Side-chain replacements in a minibinder against a bacterial response regulator domain

A phenylalanine near the end of a helix is the most distinctive residue of the site studied here, on a bacterial response regulatory domain-containing protein. The binder was a helical miniprotein of 65 residues. All structures were computed, and every verdict on binding came from a prediction rather than an experiment.

Target sequence: MAKVLLVESDEGTRYLYKVAITFQRIDVEEAENLGQAIELLKRDKYDLVLFDIMTEDFDNLNIFDELKKAKDGIPVVIVSDLKNSSAMKHASILGACDYLVKSENTIGDIIKRVRSIVDDKAKA

Starting binder sequence: MRRERSEEEEEEEEELLEALLDALQEFLRELKQNPNPGSRREIVARLYAVVRRFWRARERLSARR

Predicted complex (target, then binder):
Amino acid sequence: MAKVLLVESDEGTRYLYKVAITFQRIDVEEAENLGQAIELLKRDKYDLVLFDIMTEDFDNLNIFDELKKAKDGIPVVIVSDLKNSSAMKHASILGACDYLVKSENTIGDIIKRVRSIVDDKAKA
Amino acid sequence: MRRERSEEEEEEEEELLEALLDALQEFLRELKQNPNPGSRREIVARLYAVVRRFWRARERLSARR
Repeated sequence: MAKVLLVESDEGTRYLYKVAITFQRIDVEEAENLGQAIELLKRDKYDLVLFDIMTEDFDNLNIFDELKKAKDGIPVVIVSDLKNSSAMKHASILGACDYLVKSENTIGDIIKRVRSIVDDKAKA
Repeated sequence: MRRERSEEEEEEEEELLEALLDALQEFLRELKQNPNPGSRREIVARLYAVVRRFWRARERLSARR
């Protein structure tokens, strides 16, 4: 069974994503922030990191460096309120698997992308 | 015959998933529009109740075998 590491600081929003992912029969482990995510990546194996970057986290561009350091090669999907931003460009440069702007993607769109990546890994 | 029943179950589960995702999208919008802690607590309480109904509905589909 595929397993996703969900990083989301808002409790209500985190529950929403967890439900959507779990309903598709994908296991979820939750983290509230980057630090928790790093610790979990060191202890367990995951097929994907789904990282919701809040606007106040925008200046923390070392997120990908820390994730890559903890688990090189893991697919990372970024979800953000920011459109056409330096964060979007930085995610591309740092090798994020995808960057999904919340104003342009429903939760259904996001979950379809997660399913697609997880399914592609299972074929490998 | 069995193939047709399996396809109907799969379609029902997909419809349930789509309905769940639509409901979750509405709750996400409500949370974004309501920064007040009291309002957010009320939204989350309703969310928990709705999610429980969707989990029960999915369990009933699985139990029909």

That phenylalanine, the target's Phe23, shares its helix with Tyr15, Leu16, Val19 and Ala20, and has Arg25 in the loop just beyond. At the start, two binder helices lay against this surface, the first also reaching target residues 106 to 108.

The first trial put valine in place of Glu13 and isoleucine in place of Phe27, both in the binder's first helix, and the modelled interface deteriorated sharply. Glu13 had formed a salt bridge with the target's Arg25, which valine cannot do, while Phe27 had only grazed the target's Leu16. The variant could not be placed reliably, so its new contacts were unknown.

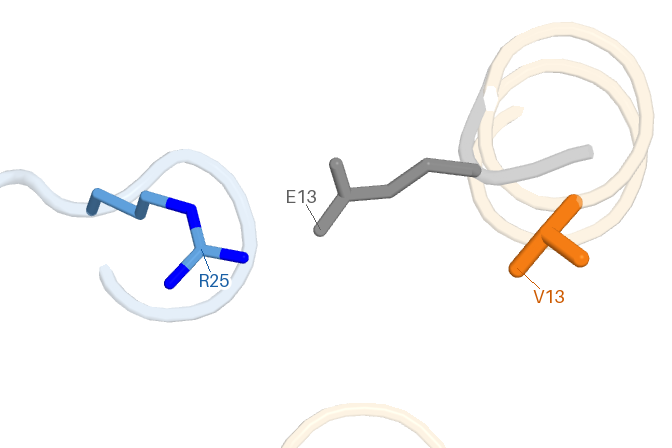
Valine (orange) in place of the binder's Glu13 (gray), laid onto the earlier design's pose, with the target's Arg25 (blue). Here and below, any dashes link polar atoms that lie close in one sampled model; the text goes by what most predictions agree on, which may be fewer bonds.

The second trial gave the binder methionine in place of Leu16, arginine in place of Leu20, isoleucine in place of Leu21 and isoleucine in place of Val51. By the model, it was far less likely to bind, and no dependable arrangement emerged. Leu20 had rested on the target's Val19 and Phe23, so a charge on that nonpolar patch was a plausible cause, though not an isolated one.

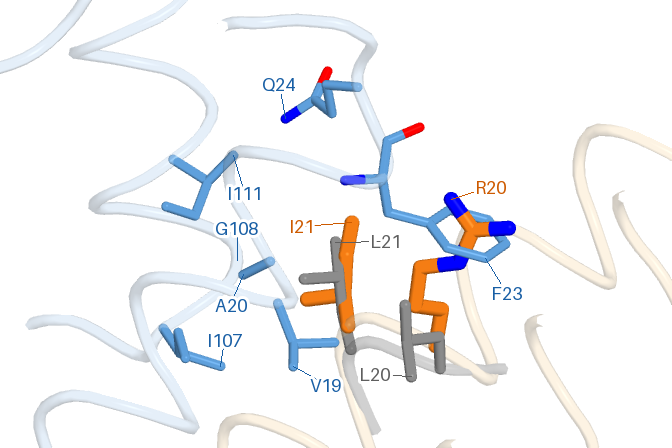
Arginine and isoleucine in place of the binder's Leu20 and Leu21, laid onto the earlier pose, with target residues including Val19, Phe23 and Gly108.

With serine in place of Leu17 and arginine in place of Leu28, both in the binder's first helix, the modelled interface improved. Ser17 kept contact with the target's Phe23 and hydrogen-bonded to its Gln24, which leucine had merely leaned on. Leu28 had lain against the target's Thr13 and Leu16, whereas Arg28 reached Ile107 and hydrogen-bonded to the backbone of the target's Lys102 and Asn105. Either polar side chain may have suited these margins of the site, and both were carried forward in the best design so far.

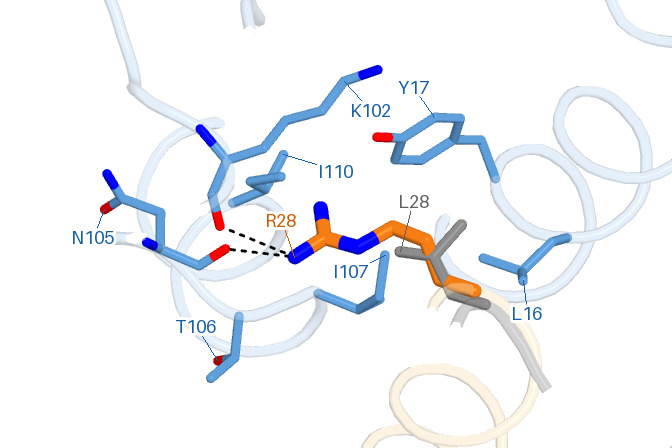
Arginine in place of the binder's Leu28, with target residues including Leu16, Lys102, Asn105 and Ile107.

Methionine in place of Leu20 and valine in place of Phe27 made the binder less likely to bind, by the model. Met20 covered the target's Val19 and Phe23 as leucine had, and Val27 sat against the target's Leu16, which the ring had only brushed. These contacts did not explain the decline.

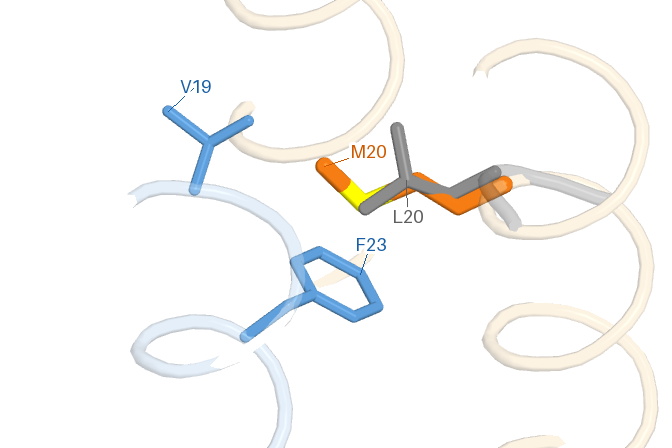
Methionine in place of the binder's Leu20, with the target's Val19 and Phe23.

The binder next received valine in place of Leu16 and asparagine in place of Leu24. The modelled interface deteriorated greatly, leaving no trustworthy complex. The leucines had contacted the target's Phe23 and its Leu16 and Ala20, respectively. Valine is shorter and asparagine is polar, so either could have covered that hydrophobic face poorly.

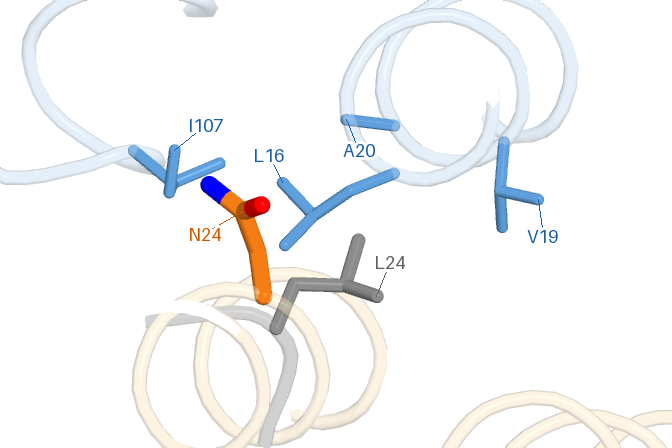
Asparagine in place of the binder's Leu24, laid onto the earlier pose, with the target's Leu16, Val19, Ala20 and Ile107.

A binder with tyrosine in place of Gln25 and tryptophan in place of Phe27 was much less likely to bind, by the model. Gln25 had lain against the target's Thr106 and hydrogen-bonded to the backbone of its Ile107. Losing that bond or crowding in larger rings may have been responsible, but the variant's position was too uncertain to tell.

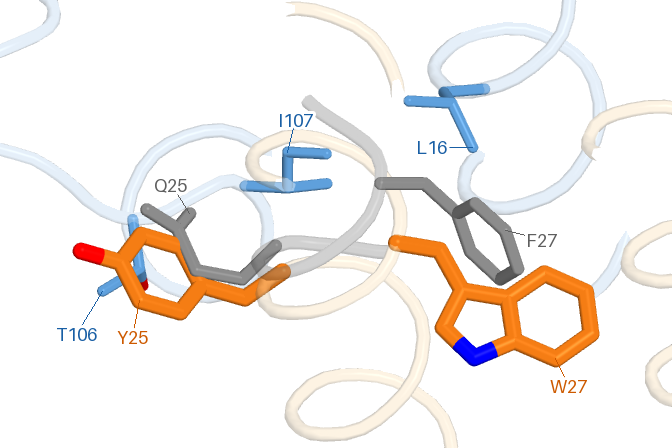
Tyrosine and tryptophan in place of the binder's Gln25 and Phe27, with the target's Leu16, Thr106 and Ile107.

In the binder's second helix, leucine in place of Phe54 and lysine in place of Arg58 brought a large deterioration of the modelled interface. Both original residues had touched the target's Phe23. Leu54 made no lasting contact, and Lys58 stayed against the ring but lost arginine's hydrogen bond to its backbone. Lysine thus kept an unfavorable positive charge near the target's Arg25 without the bond that may have offset it.

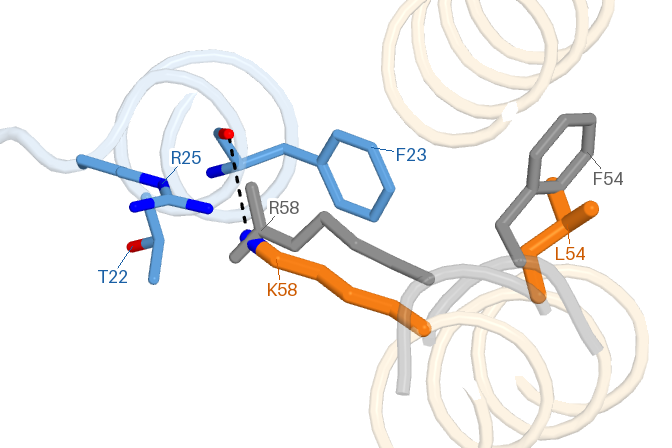
Leucine and lysine in place of the binder's Phe54 and Arg58, with the target's Thr22, Phe23 and Arg25.

The eighth trial put alanine in place of Leu47 and phenylalanine in place of Trp55 in the same helix, and the design was more likely to bind, by the model. Ala47 only skimmed the target's Tyr15, on which leucine had rested, while Phe55 retained tryptophan's contacts with the target's Thr22 and Phe23. Elsewhere, the binder's Phe27 settled onto the target's Leu16, and the binder's Arg28 gained a hydrogen bond to the target's Tyr17. The smaller side chains perhaps let the helices seat better. Both were retained in the best design so far.

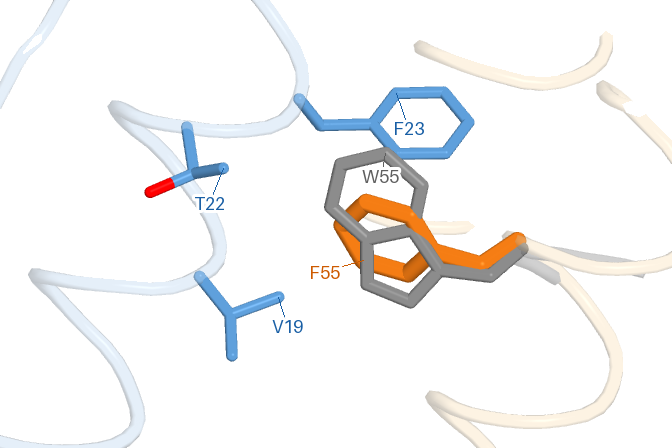
Phenylalanine in place of the binder's Trp55, with the target's Val19, Thr22 and Phe23.

When the binder took proline in place of Ala47 and tyrosine in place of Arg58, the modelled interface deteriorated severely and no credible complex remained. Proline lacks the amide hydrogen that a helix needs and may have distorted the second helix. Arginine's hydrogen bond to the backbone of the target's Phe23 was also at stake.

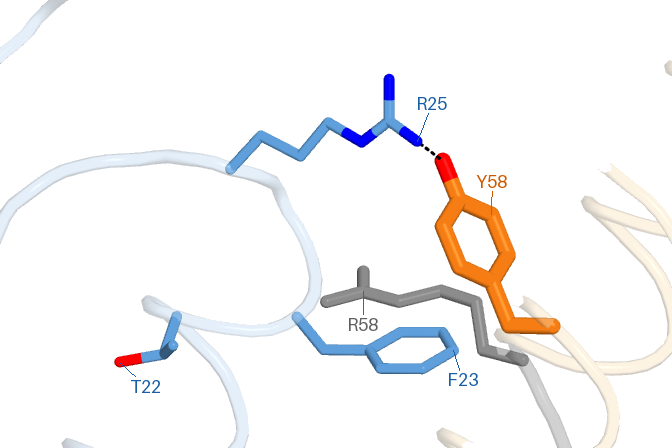
Tyrosine in place of the binder's Arg58, with the target's Thr22, Phe23 and Arg25.

Tyrosine in place of Arg58 was then paired with valine in place of Leu16, and the binder was far less likely to bind, by the model. Tyr58 hydrogen-bonded to the target's Arg25 but not to the backbone of Phe23, and Val16 hardly reached the Phe23 ring. The salt bridge from the binder's Glu13 to the target's Arg25 also disappeared. Removing the like charge was evidently not enough to make up for these losses.

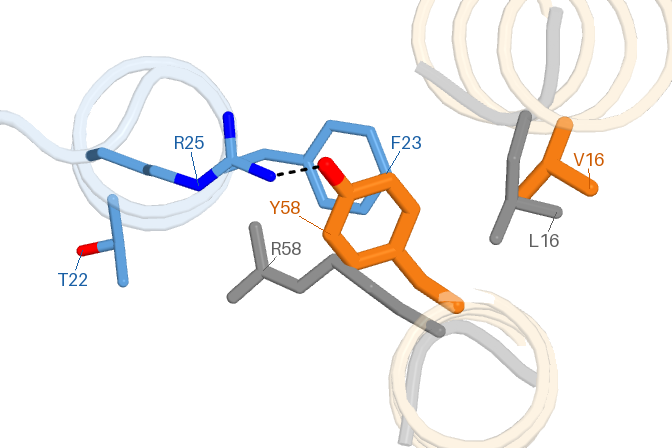
Valine and tyrosine in place of the binder's Leu16 and Arg58, with the target's Thr22, Phe23 and Arg25.

The eleventh trial gave the binder histidine in place of Leu16, alanine in place of Phe27, alanine in place of Val44 and lysine in place of Arg58. The modelled interface deteriorated steeply. The replacements altered contacts with the target's Phe23 and stripped away the ring resting on the target's Leu16, but without a reliable structure the blame could not be divided.

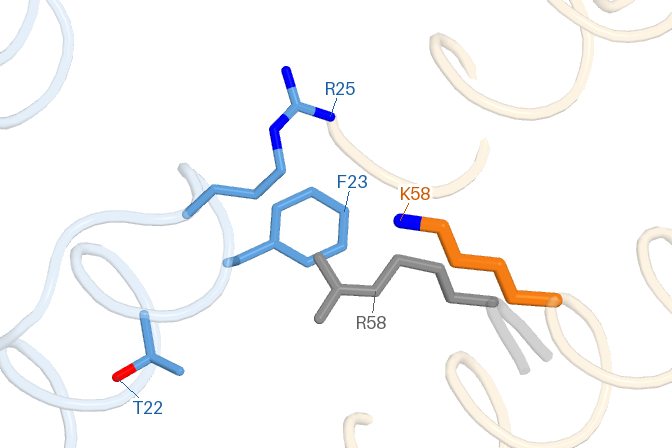
Lysine in place of the binder's Arg58, with the target's Thr22, Phe23 and Arg25.

The twelfth gave it isoleucine in place of Glu9, alanine in place of Pro35, methionine in place of Val44 and arginine in place of Tyr48. The modelled interface improved. Binder positions 9 and 35 had no persistent target contact before or after, and Arg48 lay against the target's Tyr15 as tyrosine had. Valine had scarcely reached the target's Gly12, whereas Met44 covered both Gly12 and Tyr15. A long side chain filling the space over a glycine was an attractive, if unproven, explanation. All four replacements entered the best design so far.

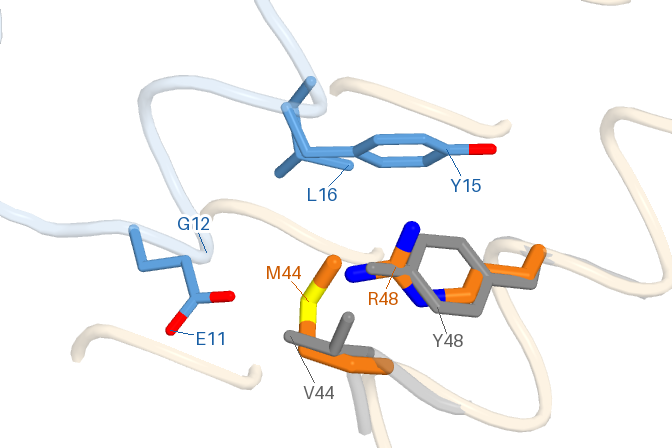
Methionine and arginine in place of the binder's Val44 and Tyr48, with the target's Glu11, Gly12, Tyr15 and Leu16.

Tyrosine in place of both Ser17 and Leu24 left the binder much less likely to bind, by the model. Its new Tyr17 lost serine's hydrogen bond to the target's Gln24. Its Tyr24 touched the target's Leu16 and Ile107 but gave up leucine's contacts with Val19 and Ala20. The binder's Leu21 also came away from the target's Ala20, Gly108 and Ile111, suggesting that the added bulk had displaced the first helix.

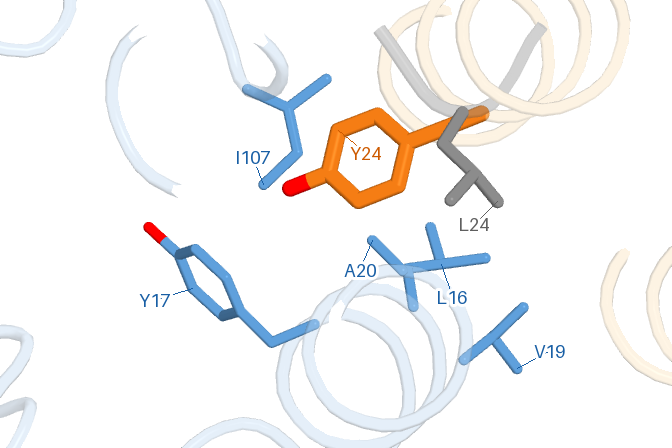
Tyrosine in place of the binder's Leu24, with the target's Leu16, Tyr17, Val19, Ala20 and Ile107.

The next binder carried glutamate in place of Leu24, glutamine in place of Arg40, arginine in place of Met44 and leucine in place of Phe55. Its modelled interface deteriorated drastically, and its placement was uncertain. Charges now stood where nonpolar side chains had met the target, glutamine could not reproduce Arg40's salt bridge with the target's Asp10, and a ring beside the target's Phe23 was gone. Any of these could have contributed.

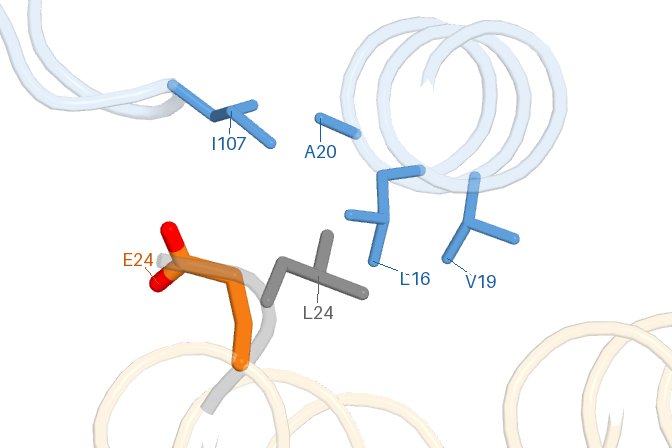
Glutamate in place of the binder's Leu24, with the target's Leu16, Val19, Ala20 and Ile107.

With leucine in place of Phe27 and threonine in place of Met44, the binder was less likely to bind, by the model. Leu27 preserved contact with the target's Leu16, but Thr44 lost the target's Tyr15 and only brushed Gly12. This resembled the earlier valine and supported the inference that reach mattered at position 44.

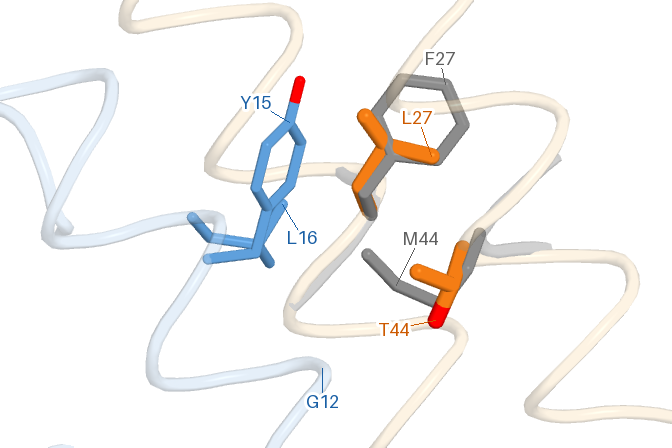
Leucine and threonine in place of the binder's Phe27 and Met44, with the target's Gly12, Tyr15 and Leu16.

The modelled interface deteriorated with threonine in place of the binder's Leu31 and arginine in place of its Ala47. Leu31 had rested on the target's Gly12, while the new residues merely grazed the target's Asp10 and Tyr15, respectively. The binder's Met44 also left Gly12, and its Arg40 lost the salt bridge to Asp10, so this end of the interface appeared to have loosened.

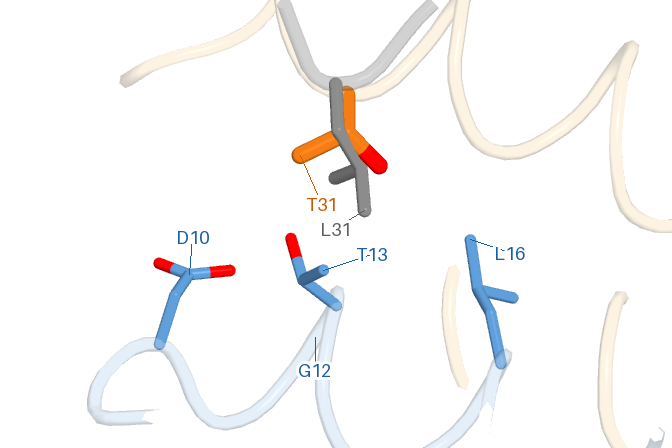
Threonine in place of the binder's Leu31, with the target's Asp10, Gly12, Thr13 and Leu16.

Phenylalanine in place of Leu16 and tyrosine in place of Leu21 produced a binder less likely to bind, by the model. Phe16 still met the target's Phe23, and Tyr21 kept leucine's contacts while hydrogen-bonding to the target's Gln24 and the backbone of its Ala20. However, the binder's Ser17 lost its own bond to Gln24, and its Leu20 left the target's Val19. The new bonds may have come at the expense of the existing fit.

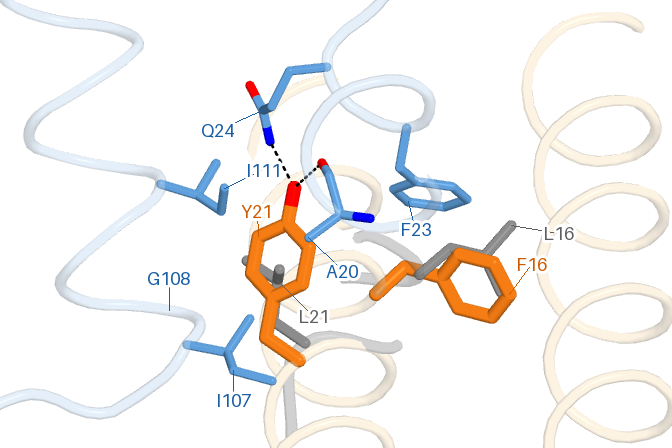
Phenylalanine and tyrosine in place of the binder's Leu16 and Leu21, with target residues including Ala20, Phe23, Gln24 and Ile111.

The eighteenth trial combined tyrosine in place of Leu24, asparagine in place of Arg28, glutamine in place of Arg48 and isoleucine in place of Phe54 in the binder, and the modelled interface deteriorated. Tyr24 hydrogen-bonded to the backbone of the target's Leu16 and Ala20, and Ile54 gained a firmer contact with the target's Phe23. Against this, Asn28 lost arginine's hydrogen bonds and Gln48 shifted from the target's Tyr15 to Gly12. The binder's Ser17 and Leu21 also lost contacts, again suggesting that a ring at position 24 disturbed the helix.

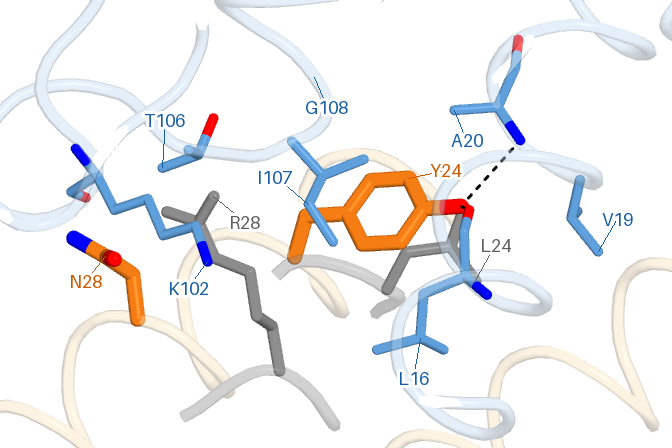
Tyrosine and asparagine in place of the binder's Leu24 and Arg28, with target residues including Leu16, Ala20, Lys102 and Thr106.

Tyrosine in place of both Arg28 and Phe55 left the binder about as likely to bind as the best design so far, by the model. Tyr28 exchanged arginine's hydrogen bonds for contact with the target's Thr13, while Tyr55 stayed on the target's Phe23 and hydrogen-bonded to its Thr22. Either arginine's bonds were dispensable or the new contacts compensated for them. The pair was not adopted.

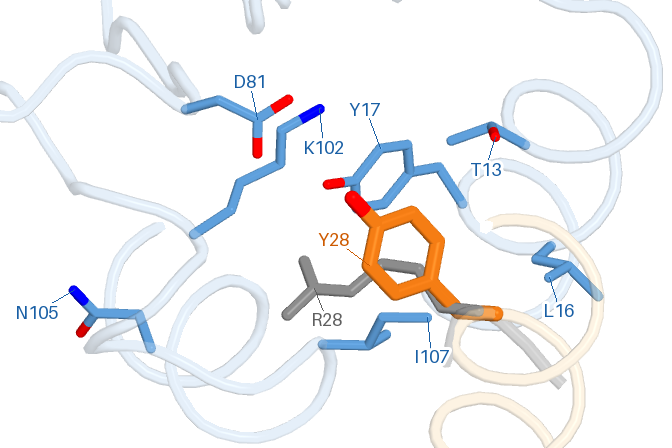
Tyrosine in place of the binder's Arg28, with target residues including Thr13, Tyr17, Lys102 and Asn105.

The best design overall was that of the twelfth trial, which combined Ile9, Ser17, Arg28, Ala35, Met44, Ala47, Arg48 and Phe55. Its interface was predicted with confidence, and by the model it was far more likely to bind than the starting design.

Final binder sequence: MRRERSEEIEEEEEELSEALLDALQEFRRELKQNANPGSRREIMARARAVVRRFFRARERLSARR

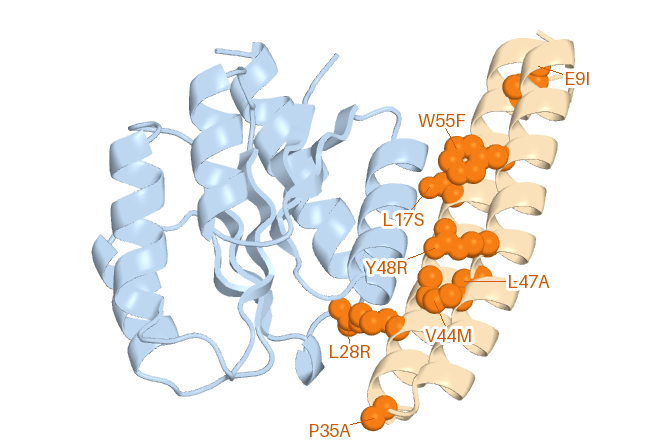
The whole final complex, with the target pale blue, the binder pale orange and side chains that differ from the start as orange spheres.

Because replacements always came in groups, the preferences at single positions remained inferences. The predictions favored a hydrophobic center, with leucines at binder positions 16, 20, 21 and 24 spanning the target's Leu16, Val19, Ala20, Phe23 and Ile111, supported by the binder's Phe27 and Val51. Around the target's Phe23 they favored a single aromatic ring at binder position 55 and an arginine at 58 bonded to the backbone. Over the target's Gly12 and Tyr15 they favored the binder's Leu31 and a long nonpolar side chain at 44, with a small one at 47.

At the rim, the favored design paired the binder's Glu13 with the target's Arg25, Arg40 with Asp10, Ser17 with Gln24 and Gln25 with the backbone of Ile107. Binder position 28 accommodated arginine or, alongside Tyr55, tyrosine. The predictions argued against charged, polar or bulkier substitutes for the central leucines, proline within the second helix, and new hydrogen bonds gained at the cost of existing packing.